# Tuning a minibinder against a Bacteroidota RNA polymerase

The starting design is a 63-residue minibinder that rests its second, third and fourth helices against a helical surface of a Bacteroidota RNA polymerase, possibly a single domain of the enzyme.

Target: MTVFNEIYFEALFHKFYDQVYSLFLKKTGSEDTAKDLAQLTFIKLWEYRERFSFELPELLQLNRKAKQVFIDWLRKEAHLRKLAEEIKATSTTETITKLELTDTIKKGLERLPPTRKKVFSMAYVEGFSHKEIASKLGISVKTVDAHVMNALKDLRKYLAFLTILGFISK

Starting binder: MSELERDLSEGETPFERFEALKAYVKRTFGRDFDAASDEAGEDDGIPPPMAASLNEFWDFLSQ

Folding the sequences together gives this model.
């Protein structure tokens, strides 16, 4: 008889949002990040609502989802940080802080053509293998390789351009 | 104080502490954390052999 519909979801959101937000604020120390992760937790709960159990405590299931969201977020950010170090190590640009480089890479990714951005993000942010990307997108592994290689070239050019113009630290 | 807790204490950011967790898991279980964690049991979100370590990490970040 109980169903996880929009009415139930709204009630759950209003009941527990502040607790989930506070949880992420303690773990991250950032209001903006905590807000984003709390919102994403509820989005994911709704997306996977068919797995929700009305026989288990609501907060238990929310905390499980929050943990999954947080670990996934850490994993993606760690991939971005590794990408930033790889670009820095293979670049002639040497005076870039870790934080500035990560944010600049995110902005540089937005400049890529849509398909190239998607392929590159799947490879370097989400951590899919080139074979997995090829299968998921219905394109050849050779095409995936080309997109990744060209995306790296575009990002390095973008970073070099910004360094020359003084937009990132020396 | 557990071995993991000492490793986590050396980090200052959630990212540094996450790297410490990954190193601990590799050392202790002989497996890469990233390779196994997404396929973990949906109920706890982590592989069973490392569930306690992830829970310890999660709790540490709430201090």
């Amino acid at each position: 008889m109980t169903v996880f519909n929009e009415i139930y979801f709204e009630a759950l959101f209003h009941k527990f949002y502040d607790q989930v937000y506070s949880l992420f604020l303690k773990k991250t120390g950032s209001e903006d990040t905590a807000k984003d992760l709390a919102q994403l937790t509820f989005i994911k709960l709704w997306e996977y609502r068919e797995r929700f159990s009305f026989e288990l405590p609501e907060l238990l299931q929310l905390n499980r989802k929050a943990k999954q969201v947080f670990i996934d977020w850490l994993r993606k950010e760690a991939h971005l940080r590794k990408l930033a170090e790889e670009i820095k190590a293979t670049s002639t640009t040497e005076t870039i802080t870790k934080l500035e480089l990560t944010d600049t890479i995110k902005k540089g990714l937005e400049r890529l053509p849509p398909t190239r951005k998607k392929v590159f993000s799947m490879a370097y942010v989400e951590g899919f293998s080139h074979k997995e990307i090829a299968s998921k997108l219905g394109i050849s592994v050779k095409t995936v390789d080309a997109h990744v290689m060209n995306a790296l070239k575009d990002l390095r050019k973008y970073l070099a351009f910004l360094t020359i113009l003084g937009f990132i630290s020396k | 104080m557990s071995e993991l807790e000492r490793d986590l204490s050396e980090g200052e950011t959630p990212f540094e502490r996450f790297e410490a967790l990954k190193a601990y898991v590799k050392r202790t279980f002989g497996r890469d954390f990233d390779a196994a964690s997404d396929e973990a049991g949906e109920d706890d979100g982590i592989p069973p052999p490392m569930a306690a370590s992830l829970n310890e990490f999660w709790d540490f970040l709430s201090q």

Binder Phe15, Phe18, Phe33, Leu54 and Phe57 gather around target Ile71 and Leu74, while binder Trp58 and Leu61 lie against target Lys27 and Phe70. Binder Asp34 and Asp38 form salt bridges with target Arg75. All structures and binding effects here come from computation, not experiment.

## Trial 1: F15G

Problem: Is F15G likely to harm binding?

Solution: Yes, the predicted harm is large. Phe15, in helix 2, lies against target Trp73, Leu74, Glu77 and Arg81; with glycine, no reliable complex emerges. Glycine removes the aromatic surface and may also loosen the helix.

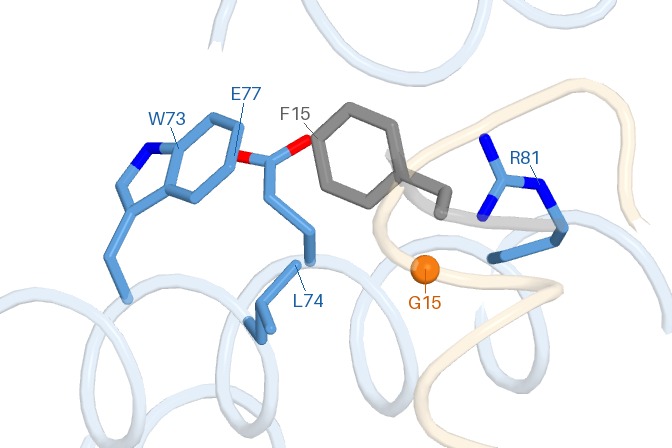
F15G beside target Trp73, Leu74, Glu77 and Arg81, with the old side chain gray, the new orange and the target blue. Throughout, dashed lines are the polar contacts of just the one model drawn; only those that persist from model to model count as bonds in the text.

## Trial 2: A35E

Problem: Should we expect A35E to leave binding intact, or change it?

Solution: Expect a change for the better, so Glu35 is kept. Neither residue at this helix 3 position steadily touches the target. An unfavorable approach between binder Lys22 and target Lys82 disappears, suggesting an indirect electrostatic benefit.

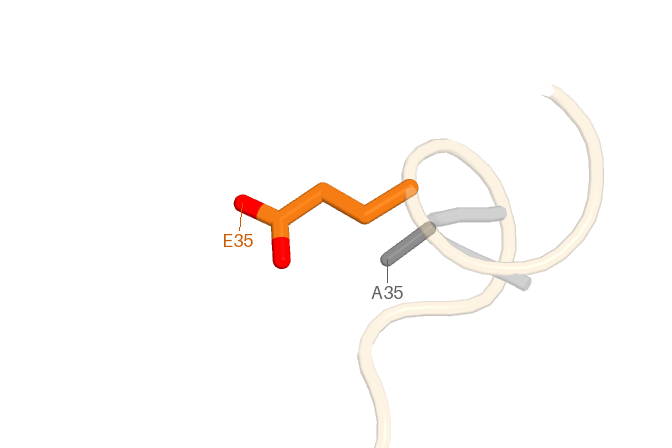
A35E, with no target residue near enough to draw.

## Trial 3: L54V

Problem: What does L54V do to affinity?

Solution: It raises predicted affinity and is carried forward. Both side chains reach from helix 4 to target Ile71, and binder Asp43 now meets target Tyr48. The smaller valine may let the binder settle closer while preserving hydrophobic contact.

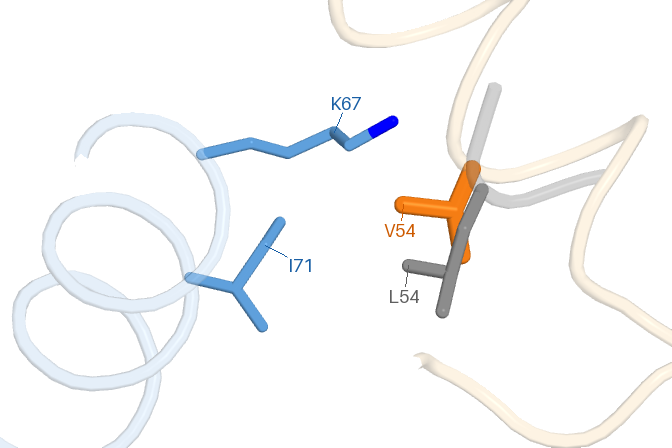
L54V with target Lys67 and Ile71.

## Trial 4: N55L+D59R

Problem: Relative to the best design so far, does N55L+D59R bind more tightly or more loosely?

Solution: More loosely, by prediction, so both are dropped. In helix 4, Asn55 hydrogen-bonds to target Lys67, which leucine only grazes. Asp59 brushes target Lys27, whereas arginine finds no steady partner. The lost bond or added positive charge near these lysines could be responsible.

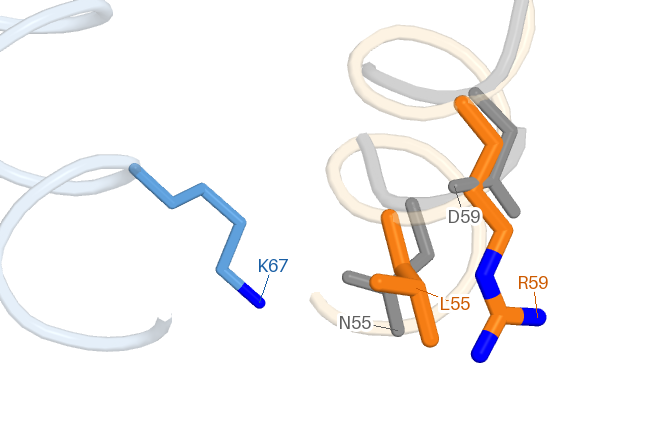
N55L+D59R with target Lys67.

## Trial 5: D43W

Problem: After D43W, how well does the binder bind?

Solution: Probably about as well as before; Asp43 stays. This loop aspartate touches target Tyr48 and forms a salt bridge with Arg51, while tryptophan merely skims target Gln68. Those loop contacts appear dispensable.

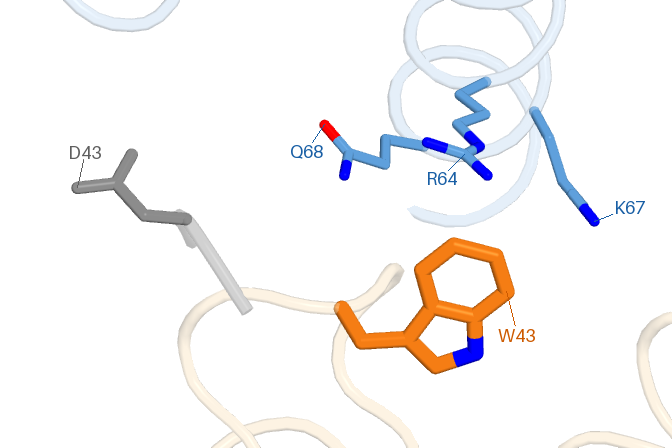
D43W with target Arg64, Lys67 and Gln68, the old binder overlaid on the new pose.

## Trial 6: S37E+S62W

Problem: Is S37E+S62W likely to be harmful?

Solution: Yes, severe harm is predicted, and neither substitution is kept. Ser37 in helix 3 rests against target Arg75, and Ser62 in helix 4 hydrogen-bonds to target Lys27. The variant cannot be placed with confidence, and this trial cannot apportion the blame.

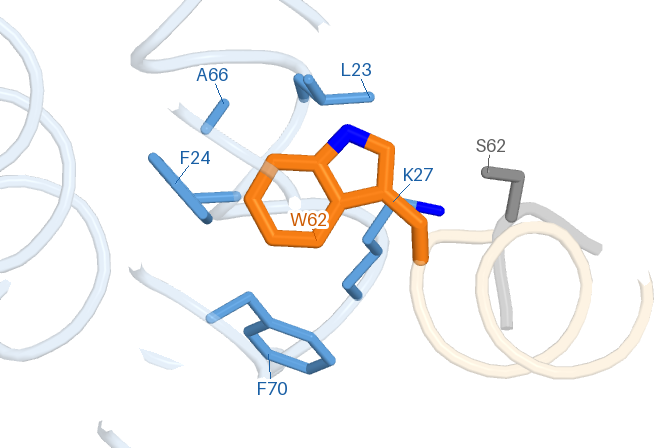
S62W with target Leu23, Phe24, Lys27, Ala66 and Phe70, the variant overlaid on the earlier pose.

## Trial 7: D34W

Problem: Should D34W leave binding intact, or change it?

Solution: Expect a change for the worse, so Asp34 remains in helix 3. Tryptophan touches target Ile71 and Arg75 but forfeits aspartate's salt bridge and backbone hydrogen bond with Arg75. Binder Phe18, Phe33 and Ser37 also lose that arginine, suggesting that Asp34 holds it in place.

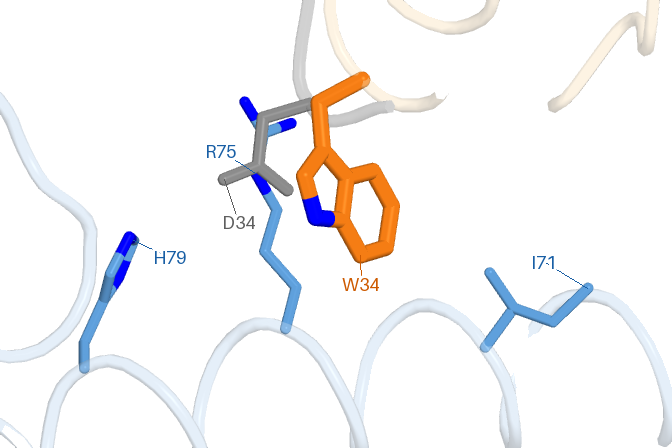
D34W with target Ile71, Arg75 and His79.

## Trial 8: S37L

Problem: What does S37L do to affinity?

Solution: Predicted affinity is essentially unchanged, and serine stays. Leucine leans on target Arg75 as serine does, although contacts shift elsewhere. There seems to be room for a larger uncharged side chain, but no reward.

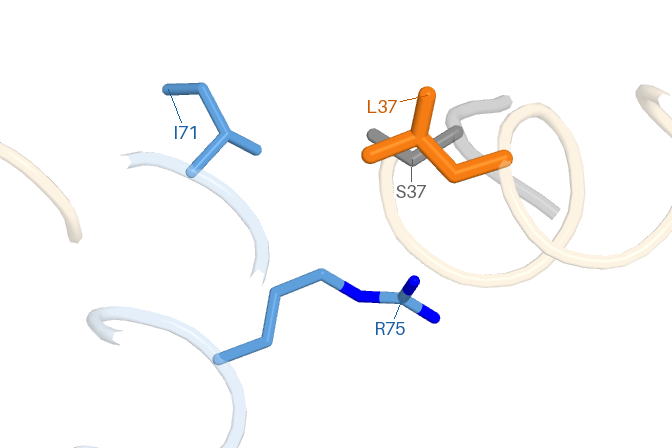
S37L with target Ile71 and Arg75.

## Trial 9: S37D

Problem: Is S37D a tighter or looser binder than the best design so far?

Solution: Far looser, as modelled, and it is discarded. Aspartate loses serine's contact with target Arg75, and binder Asp34 loses its backbone hydrogen bond there. An acid near arginine looks attractive, but binder Asp34 and Asp38 may repel another negative charge.

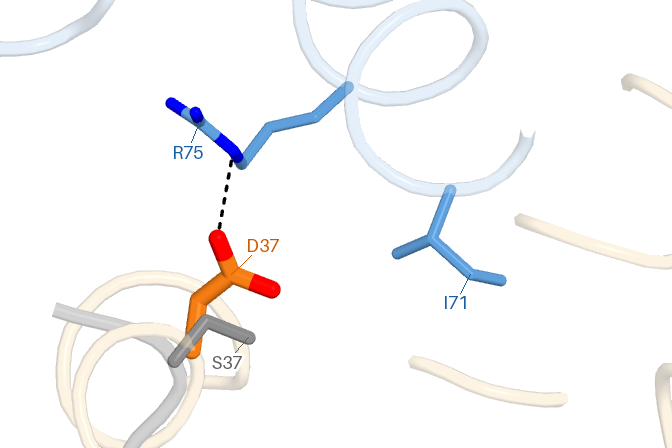
S37D with target Ile71 and Arg75.

## Trial 10: E42H

Problem: How well does the binder bind after E42H?

Solution: Probably much as before, so Glu42 is retained. This loop glutamate hydrogen-bonds to target Tyr48, while histidine makes no lasting contact. The bond apparently contributes little.

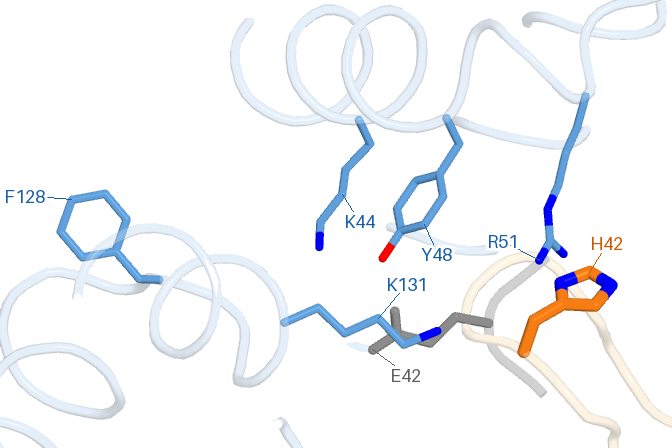
E42H with target Lys44, Tyr48, Arg51, Phe128 and Lys131.

## Trial 11: D34E

Problem: Is D34E likely to hurt binding?

Solution: Yes, weaker binding is predicted, and aspartate stays. Glutamate preserves the salt bridge with target Arg75 but not the backbone hydrogen bond, and binder Ser37 loses touch with that arginine. Length seems to matter alongside charge.

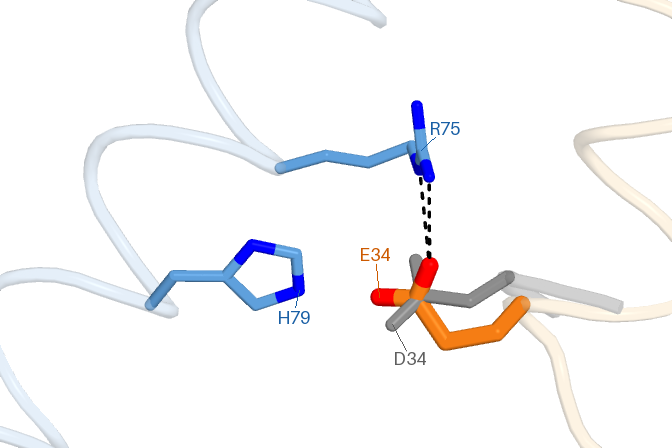
D34E with target Arg75 and His79.

## Trial 12: P14V+I46L

Problem: Should we expect P14V+I46L to preserve binding, or change it?

Solution: Expect an improvement; both are carried forward. In helix 2, Pro14 only grazes target Lys27 and Leu74, whereas valine sits against Leu74. Loop position 46 has no steady target contact either way, and binder Asp43 gains a backbone hydrogen bond with target Gln68. Better hydrophobic packing is plausible, but neither substitution is tested alone.

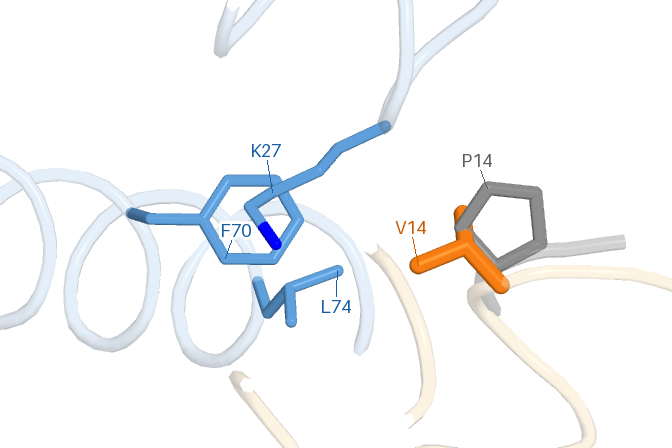
P14V with target Lys27, Phe70 and Leu74.

## Trial 13: S37D

Problem: With Val14 and Leu46 in the binder, what does S37D do to affinity?

Solution: It again lowers predicted affinity sharply and is rejected. Target Arg75 loses its contact with binder position 37, its backbone hydrogen bond with Asp34 and its salt bridge with Asp38. This too fits crowding of negative charge.

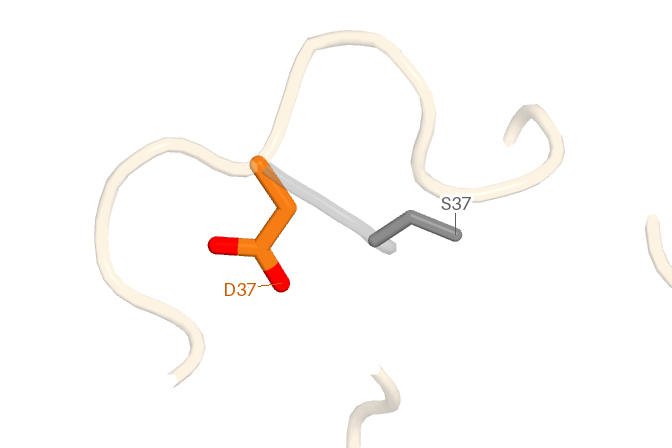
S37D, the old binder overlaid on the new pose, with no target residue near enough to draw.

## Trial 14: V54S

Problem: Compared with the best design so far, is V54S tighter or looser?

Solution: Much looser, by prediction, so valine stays. Val54 nestles against target Lys67 and Ile71, while serine yields no trustworthy binding arrangement. A small polar group probably cannot supply the hydrophobic contact that leucine and valine offer.

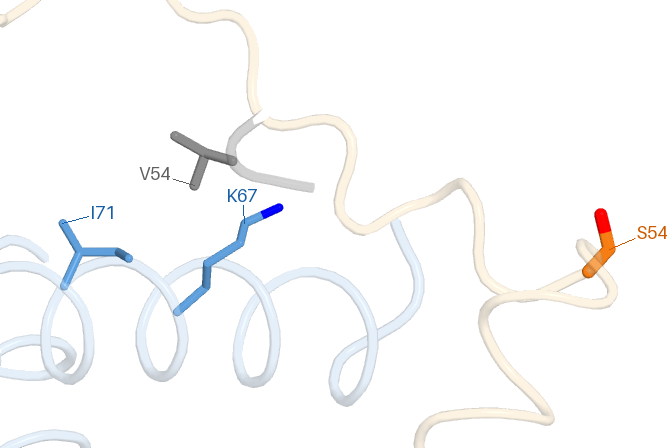
V54S with target Lys67 and Ile71, the variant overlaid on the earlier pose.

## Trial 15: S37T+D43P

Problem: After S37T+D43P, how well does the binder bind?

Solution: Probably less well, and the pair is dropped. Position 37 leaves target Arg75 and just brushes Phe128. Proline gives up Asp43's salt bridges with target Arg51 and Lys65 and its backbone hydrogen bond with Gln68. Binder Asp34 and Asp38 also lose their bridges to Arg75, a plausible cost that either substitution could cause.

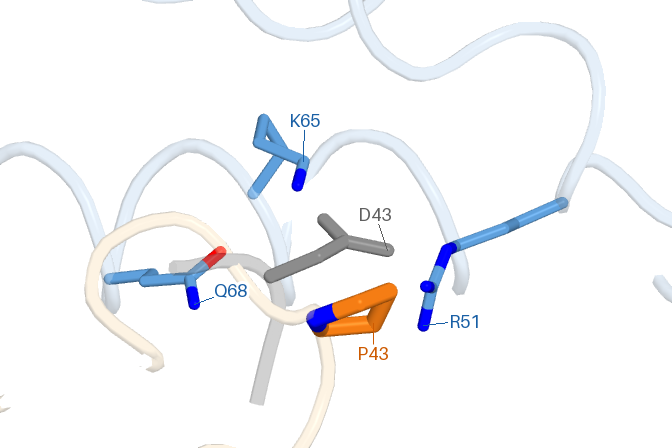
D43P with target Arg51, Lys65 and Gln68, the old binder overlaid on the new pose.

## Trial 16: G45Q+S62W

Problem: Is G45Q+S62W likely to harm binding?

Solution: Yes, the computed loss is large, and neither is kept. Loop Gly45 skims target Gln68, while glutamine has no steady partner. Tryptophan loses Ser62's hydrogen bonds with target Lys26 and Lys27, and binder Leu61 slips off Lys27. Both variants containing S62W fare badly, casting suspicion on its bulk without isolating it.

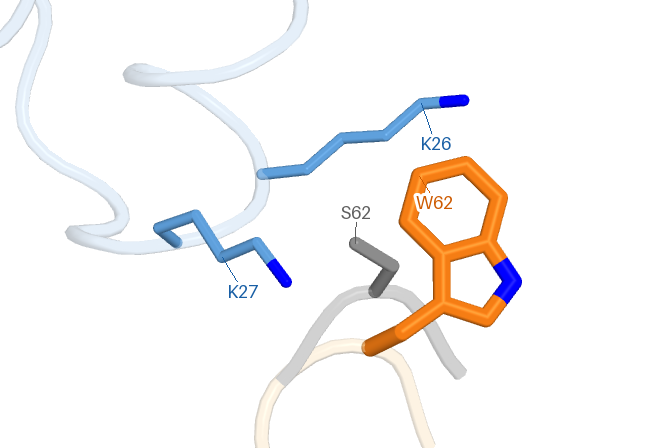
S62W with target Lys26 and Lys27.

## The resulting design

The best design overall is A35E+L54V+P14V+I46L. Its interface is confidently modelled, and it is predicted to bind far better than the start.

Final binder: MSELERDLSEGETVFERFEALKAYVKRTFGRDFDEASDEAGEDDGLPPPMAASVNEFWDFLSQ

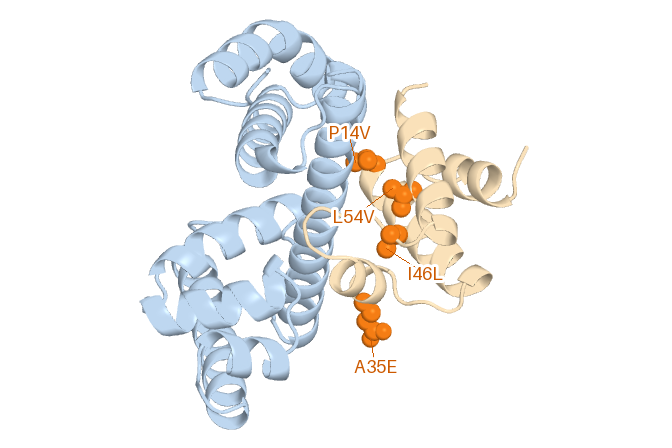
The final complex, with the target pale blue, the binder pale orange and side chains differing from the start as orange spheres.

## What this target wants

The predictions favor hydrophobic cover over target Phe70, Ile71 and Leu74. Keep binder Phe15 and a compact nonpolar residue at 54, where valine does best of those tried. Binder Phe18, Phe33, Phe57, Trp58 and Leu61 complete this surface but are untested. Val14 with Leu46 is favored as a pair, and Glu35 seems to help indirectly.

Around target Arg75, the predictions prefer aspartate at binder position 34 and serine or leucine at 37, with Asp38 alongside. They also favor designs retaining binder Asn55 and Ser62, which hydrogen-bond to target lysines. Loop positions 42 and 43 appear more forgiving.

They argue against glycine at 15, longer side chains at 34, negative charge at 37, serine at 54 and, less certainly, tryptophan at 62.